# Changing a nanobody against a DUF2188 domain-containing protein

The target is a DUF2188 domain-containing protein from Spirochaetia.

Target sequence: MSYTIWRVGQDGESFQLSNMGSTANKERAMEKVRNLNERLHQSEPNTTDRFVVRDASGKEMKPGA

Starting nanobody, numbered sequentially along the chain: QVQLVETGGGLVQPGGSLRLSCTASGFSVEFSNMNWVRQAPGKGLEWLSLIEALSTTTSYADSVKGRFTISRDNAKNTLYLQMNSLQPDDTAVYFCARSWSDNPTPADFGKMHWGQGTQVTVSS

A model of the two together, with the target as the first chain:
């Protein structure tokens, strides 16, 4: 299973962080996203954007699931 | 409020160099796909270069590859374009812009956040 990291915006816009590649390790991908979201919200405290993990089918992974 | 302000334009002789700066406010250049785009007199917008969010990965239009270098300083929230070997047909207004796509096309230009532009004139 391949997991990738994405930035998702308010209007349904998203882009993959292709420089971060893909991984089979869901938990490691979720840890990276948690860190990225902390940094994003410190830099842009009013943003509604978020980083997420998607599986190969494009399904967004939920924290703790 | 998102704002982009370009500086560093001017008059330069053919073969010369300039460095453009773009200072951002209201968002982080580190977390954004950032672009340089130019508009020559009487011409449409020409995409030149992009640096990817959270990366040193860059891309360039063939017309500037090897002569122009995009970079950023995340601590200063500033994007740069180093322009070398300038020629008269590089004369244009140069814009920095924030895009969603890491490979924007002209269809994406209306969705980007634009600076006001800085004039570069290459003339002997």
């Amino acid at each position: 299973m391949s997991y990738t990291i994405w930035r998702v915006g308010q209007d349904g816009e998203s882009f993959q962080l292709s420089n971060m590649g893909s991984t089979a390790n869901k938990e490691r991908a979720m840890e990276k996203v948690r860190n990225l979201n902390e940094r994003l919200h410190q830099s842009e405290p009013n943003t509604t954007d978020r980083f997420v993990v998607r599986d190969a089918s494009g399904k967004e992974m939920k924290p703790g699931a | 409020q998102v704002q982009l302000v370009e500086t560093g334009g001017g008059l330069v002789q053919p073969g010369g160099s300039l460095r453009l700066s773009c200072t951002a406010s209201g968002f982080s250049v580190e977390f954004s796909n950032m672009n340089w785009v130019r508009q020559a007199p009487g011409k449409g917008l020409e995409w030149l270069s992009l640096i990817e969010a959270l990366s040193t990965t860059t891309s360039y239009a063939d017309s500037v590859k090897g002569r122009f270098t995009i970079s950023r300083d995340n601590a200063k929230n500033t994007l740069y374009l180093q322009m070398n070997s300038l020629q008269p047909d590089d004369t244009a207004v140069y814009f920095c812009a924030r895009s969603w796509s890491d490979n924007p096309t002209p269809a994406d230009f209306g969705k980007m956040h634009w600076g006001q532009g800085t004039q570069v004139t290459v003339s002997s």

Every structure and binding outcome here is computed, not measured.

## S32Y

Binder S32, in CDR1, only grazes target R7. Is the S32Y mutant likely to gain or lose affinity?

Result: Likely neither; predicted affinity holds, and the starting design stays. Y32 hydrogen-bonds to target R7, E44 and D49, but binder A53 and L54 lose their packing against target F15 and L17, respectively. The gains and losses may cancel.

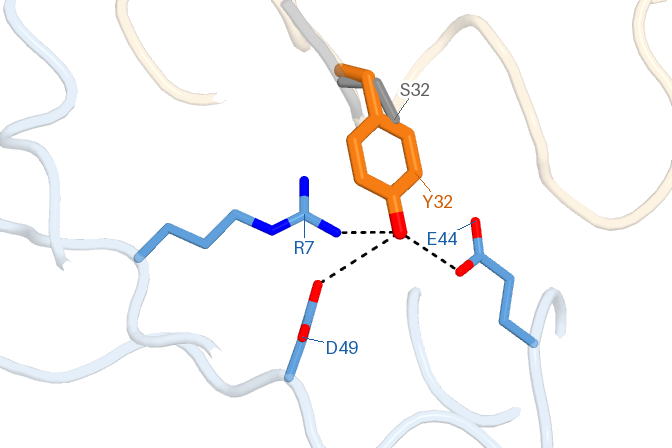
S32Y, with the old side chain in gray, the new one in orange, and target R7, E44 and D49 in blue. Here and below, any dashes link polar atoms that lie close in one sampled model; the text counts only contacts that most of the models share.

## N33D and S55T

Binder N33 in CDR1 rests against target F15, and binder S55 in CDR2 against target N19. Is binding preserved with N33D and S55T?

Result: No, predicted binding is reduced, and both changes are dropped. No reliable pose emerges. A charge beside the F15 ring may be unfavorable, but either change could be responsible.

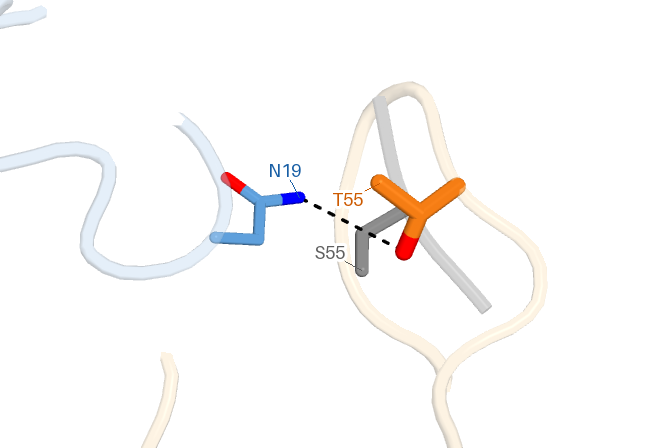
S55T beside target N19.

## F31Y

Binder F31, in CDR1, nestles among target R39, L40, S43 and F51 and has a backbone hydrogen bond with target R7. Could F31Y give a tighter hold?

Result: No, the predicted hold stays similar, so F31 remains. Tyrosine keeps the same contacts, and binder E52 gains a hydrogen bond to target S18. The shared aromatic ring probably does the work.

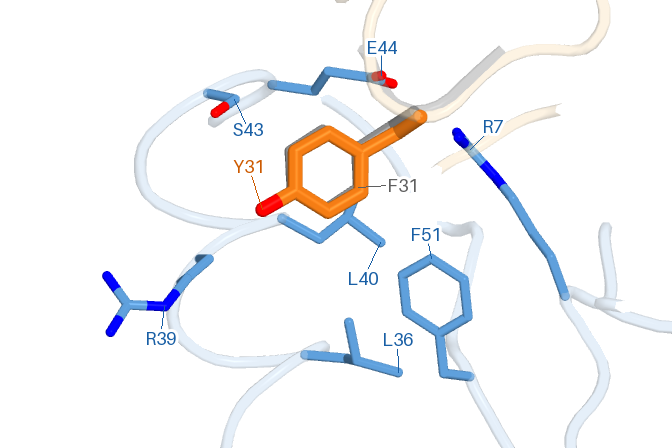
F31Y among target R7, R39, L40, S43 and F51.

## A53F

Binder A53, in CDR2, lies against target F15 and has a backbone hydrogen bond with target N19. What does A53F mean for binding?

Result: Reduced binding is predicted, and alanine stays. The mutant cannot be placed with confidence; a phenyl ring may be too large for the space a methyl group occupies.

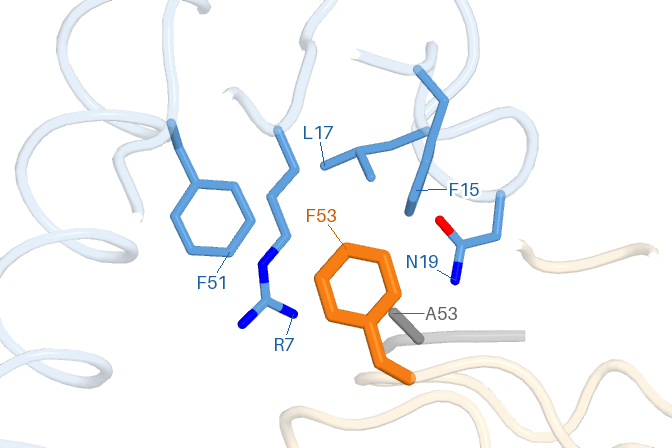
A53F with target F15, L17, N19 and F51.

## F31D

F31D puts a short, charged side chain where the binder's ring meets target R39, L40, S43 and F51. Should we expect affinity to rise or fall?

Result: A large fall is predicted, and the change is discarded. There is no trustworthy pose, but aspartate probably gives up nonpolar packing and is costly to strip of water.

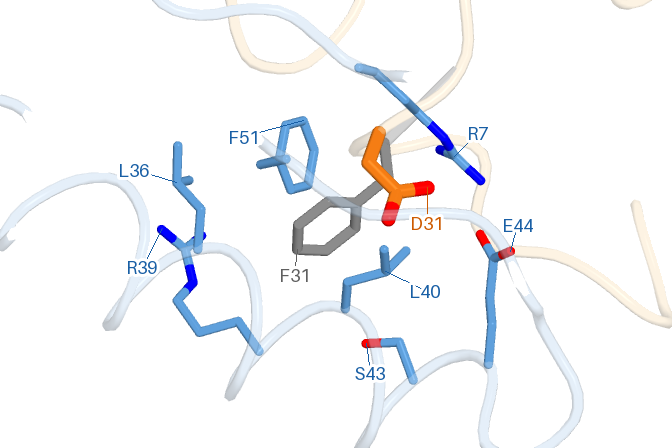
F31D laid onto the earlier design's pose, near target R39, L40, S43 and F51.

## L54G

Binder L54, in CDR2, makes hydrophobic contact with target L17 and F51. Does binding survive L54G intact?

Result: No, it is predicted to weaken, so leucine stays. The pose is uncertain. Glycine removes the side chain and frees the backbone, which could both leave a gap and loosen the loop.

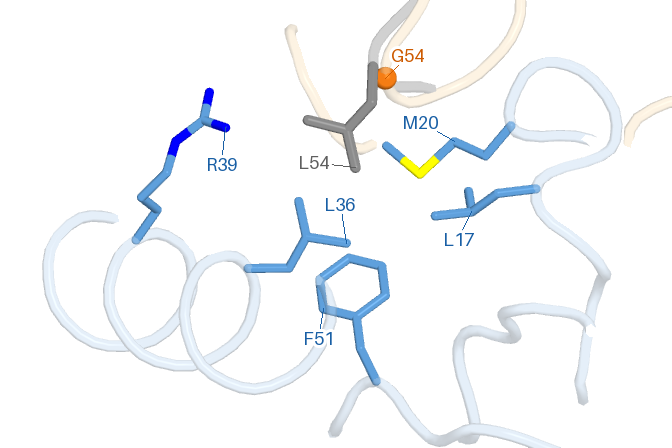
L54G laid onto the earlier design's pose, near target L17, M20, L36 and F51.

## F31T and D102E

Binder F31 sits against target L40, F51 and their neighbors, while binder D102 in CDR3 just brushes target Q16 and S18. Could F31T with D102E tighten the hold?

Result: No, a looser hold is predicted, and neither is kept. No dependable structure shows why. Losing the ring is the likelier cause, though D102E may contribute.

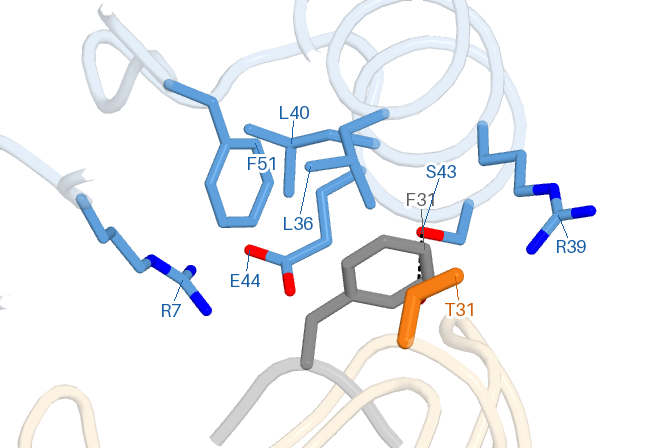
F31T among target R39, L40, S43 and F51.

## F31I and L54N

Binder F31 and L54 both touch target F51, with target L40 also under the ring and L17 under the leucine. What follows from F31I with L54N?

Result: Predicted binding is reduced, and the pair is set aside. The new contacts cannot be read reliably. Branched isoleucine may replace a flat ring poorly, and polar asparagine may not suit this oily patch.

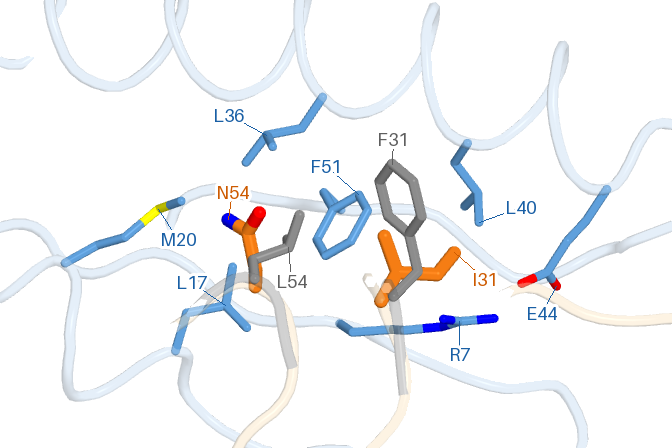
F31I and L54N laid onto the earlier design's pose, near target L17, L40 and F51.

## F31L and N33F

These changes remove the ring from binder position 31, by target L40 and F51, and add one at position 33, where asparagine touches target F15. Is affinity likely to be gained or lost?

Result: Likely lost, by the prediction, so the starting design stands. With no settled pose, the missing ring and crowding by the new one both remain possible explanations.

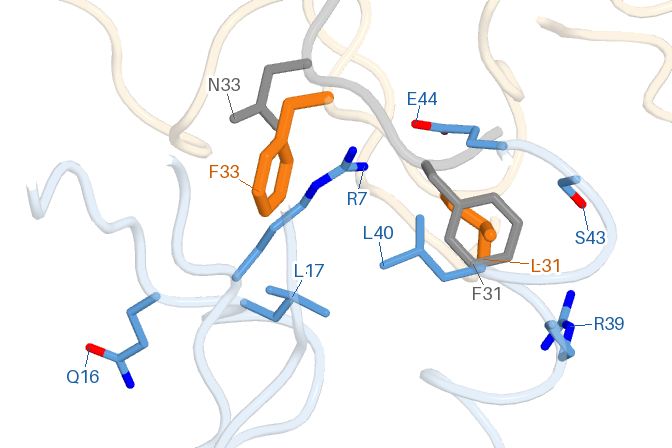
F31L and N33F with target R7, Q16, L17, R39 and L40.

## F31R and W100Y

Binder W100, in CDR3, spreads across target R7, V8, G9, E13, S14, F15 and D49, while binder F31 lies by target R39, L40 and F51. Is binding preserved with F31R and W100Y?

Result: No, predicted binding drops sharply, and both are rejected. No convincing pose is found. Arginine may be repelled by target R7 and R39, and tyrosine may cover less surface than tryptophan.

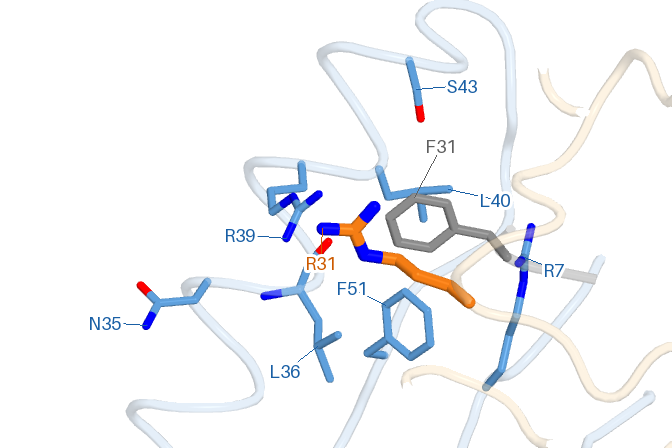
F31R among target R7, R39, L40 and F51.

## E52R and L54A

In CDR2, binder E52 lightly touches target S18 and N19, and binder L54 leans on target L17 and F51. Could E52R with L54A strengthen the grip?

Result: No, the modelled grip is looser, and neither carries forward. The geometry is unresolved. Trimming leucine plausibly costs packing, as with L54G, but the charge reversal may also matter.

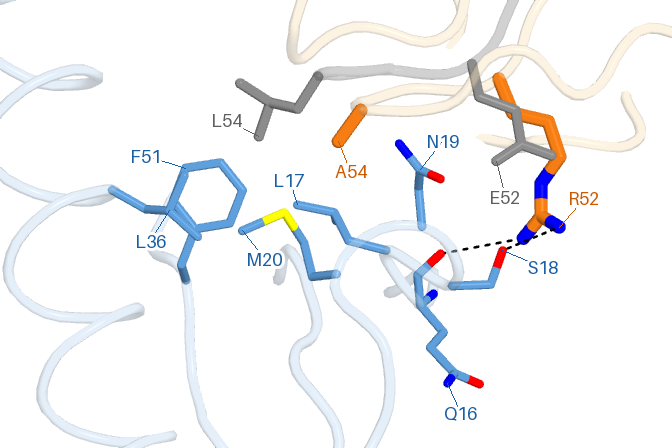
E52R and L54A with target L17, S18, N19 and F51.

## D102N and N103R

In CDR3, binder D102 skims target Q16 and S18, and binder N103 has no lasting target contact. What is the consequence of D102N with N103R?

Result: Greatly enhanced binding is predicted, and this becomes the best design so far. N102 only brushes target S18, and R103 finds no steady partner. Binder E52 gains a hydrogen bond to target S18, while binder W100 loses contact with target D49.

These contacts do not explain the gain, since the same hydrogen bond appears with F31Y without benefit. A more positive loop might suit acidic target residues such as E13 and D49, but neither change can be credited alone.

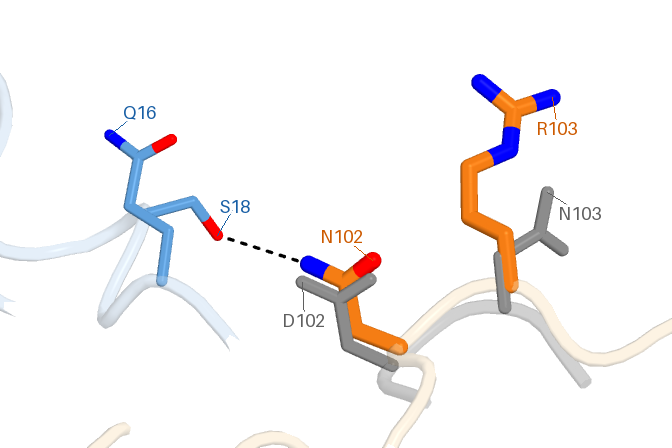
D102N and N103R with target Q16 and S18.

## F27W

In the design now carrying D102N and N103R, binder F27 in CDR1 scarcely reaches target E44. Is F27W likely to raise or lower affinity?

Result: Likely neither; computed affinity is about the same, and F27 stays. The larger ring does settle against E44, but contact with a flexible, charged side chain may be worth little.

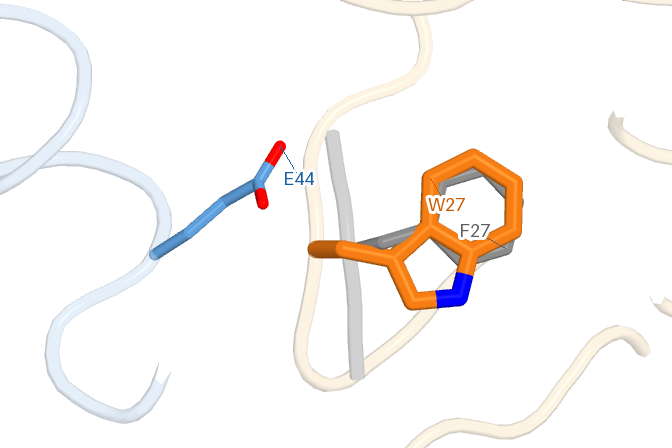
F27W beside target E44.

## F27K and W100T

Binder F27 lies at the fringe of target E44, and binder W100 covers target strand residues R7 to G9 and E13 to F15. Is binding maintained with F27K and W100T?

Result: No, predicted binding is reduced, and both are dropped. K27 forms salt bridges with target D11, E13 and D49 but approaches the like-charged target R7. T100 touches only target F15, which binder N33 no longer reaches, and binder R98 replaces K111 in pairing with target E13. The new salt bridges seemingly cannot repay the loss of tryptophan's broad packing, though neither change is tested alone.

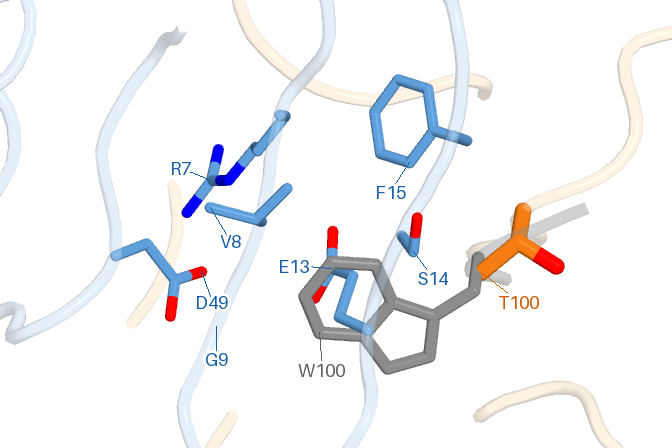
W100T with target R7, V8, G9, E13, S14 and F15.

## N33L

Binder N33 holds a polar amide against target F15. Could N33L give a tighter hold?

Result: Yes, a tighter hold is predicted, and N33L joins the best design so far. L33 touches the same ring, with no new partners. Leucine is close to asparagine in size but nonpolar, so it probably suits that surface better.

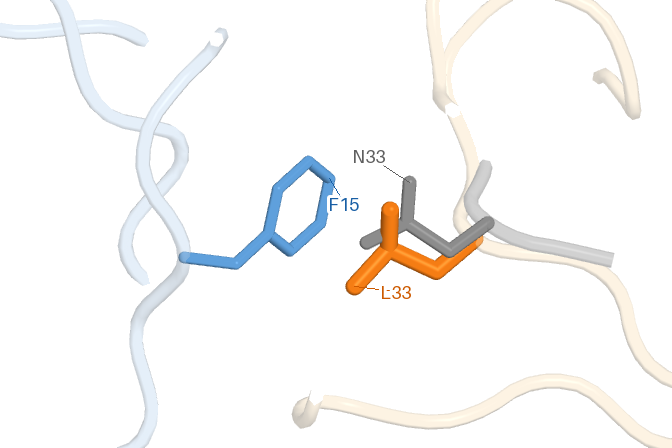
N33L beside target F15.

## A53T

With L33 in place, binder A53 still rests on target F15. What does A53T do to binding?

Result: Greatly reduced binding is predicted, so alanine stays. T53 keeps target F15 and adds L17, so the contacts alone do not explain the loss. Taken with A53F, it suggests a snug site with little room beyond a methyl group.

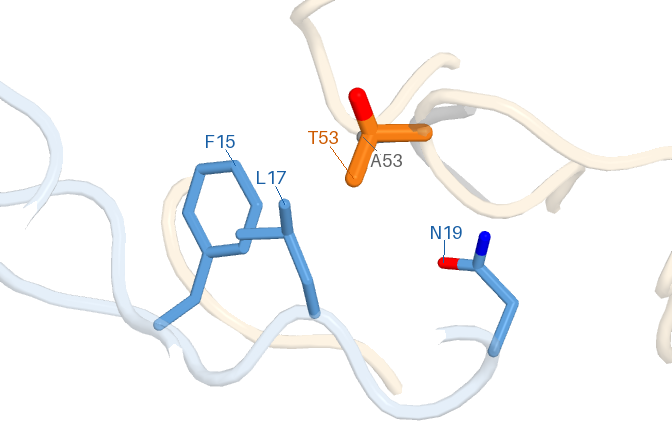
A53T with target F15, L17 and N19.

## S28T

Binder S28, in CDR1, touches target E44 and shares a backbone hydrogen bond with it. Is S28T likely to gain or lose affinity?

Result: Likely neither; predicted affinity holds, and serine remains. T28 keeps those contacts and adds hydrogen bonds to target S43 and E44, while binder L54 reaches target L36. The new bonds may merely replace ones made with water.

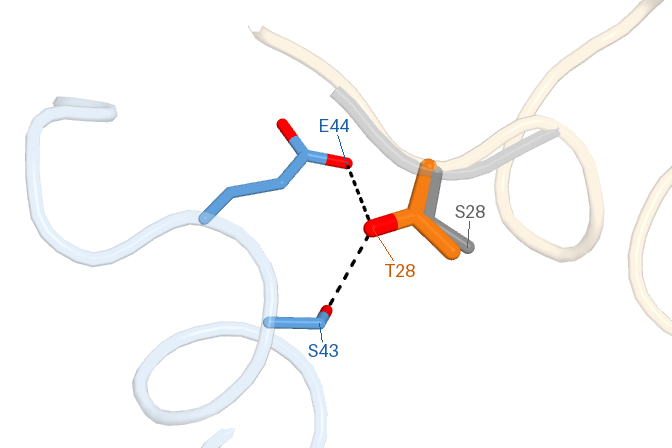
S28T with target S43 and E44.

## What this target wants from a binder

The best design overall carries N33L, D102N and N103R, and is predicted to bind far better than the start, with a confidently modelled interface.

Final sequence: QVQLVETGGGLVQPGGSLRLSCTASGFSVEFSLMNWVRQAPGKGLEWLSLIEALSTTTSYADSVKGRFTISRDNAKNTLYLQMNSLQPDDTAVYFCARSWSNRPTPADFGKMHWGQGTQVTVSS

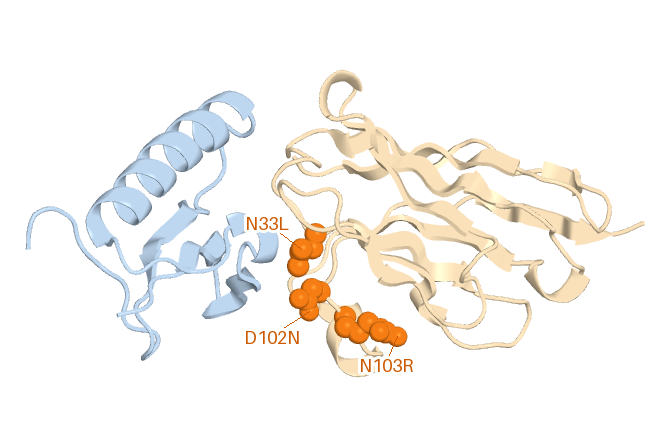
The final complex, with the target in pale blue, the binder in pale orange and the changed side chains as orange spheres.

The predictions favor a well-fitted nonpolar core. That means an aromatic ring, phenylalanine or tyrosine, at binder position 31 against target R39, L40 and F51, and leucine at 54 against target L17 and F51. Target F15 is best met by leucine at binder position 33 and a small alanine at 53. Binder W100 appears to anchor the target's strands, though it is only ever replaced alongside another change.

Around that core, binder S28, E30 and E52 make polar contacts with target E44, R39 and S18, respectively. In CDR3, the predictions strongly favor N102 and R103 together, possibly for their charge.

They argue against removing the ring at binder position 31, especially for a charged residue, against enlarging 53, and against shrinking 54 or 100. Extra contacts from 27, 28 or 32 around target E44 bring no clear predicted gain.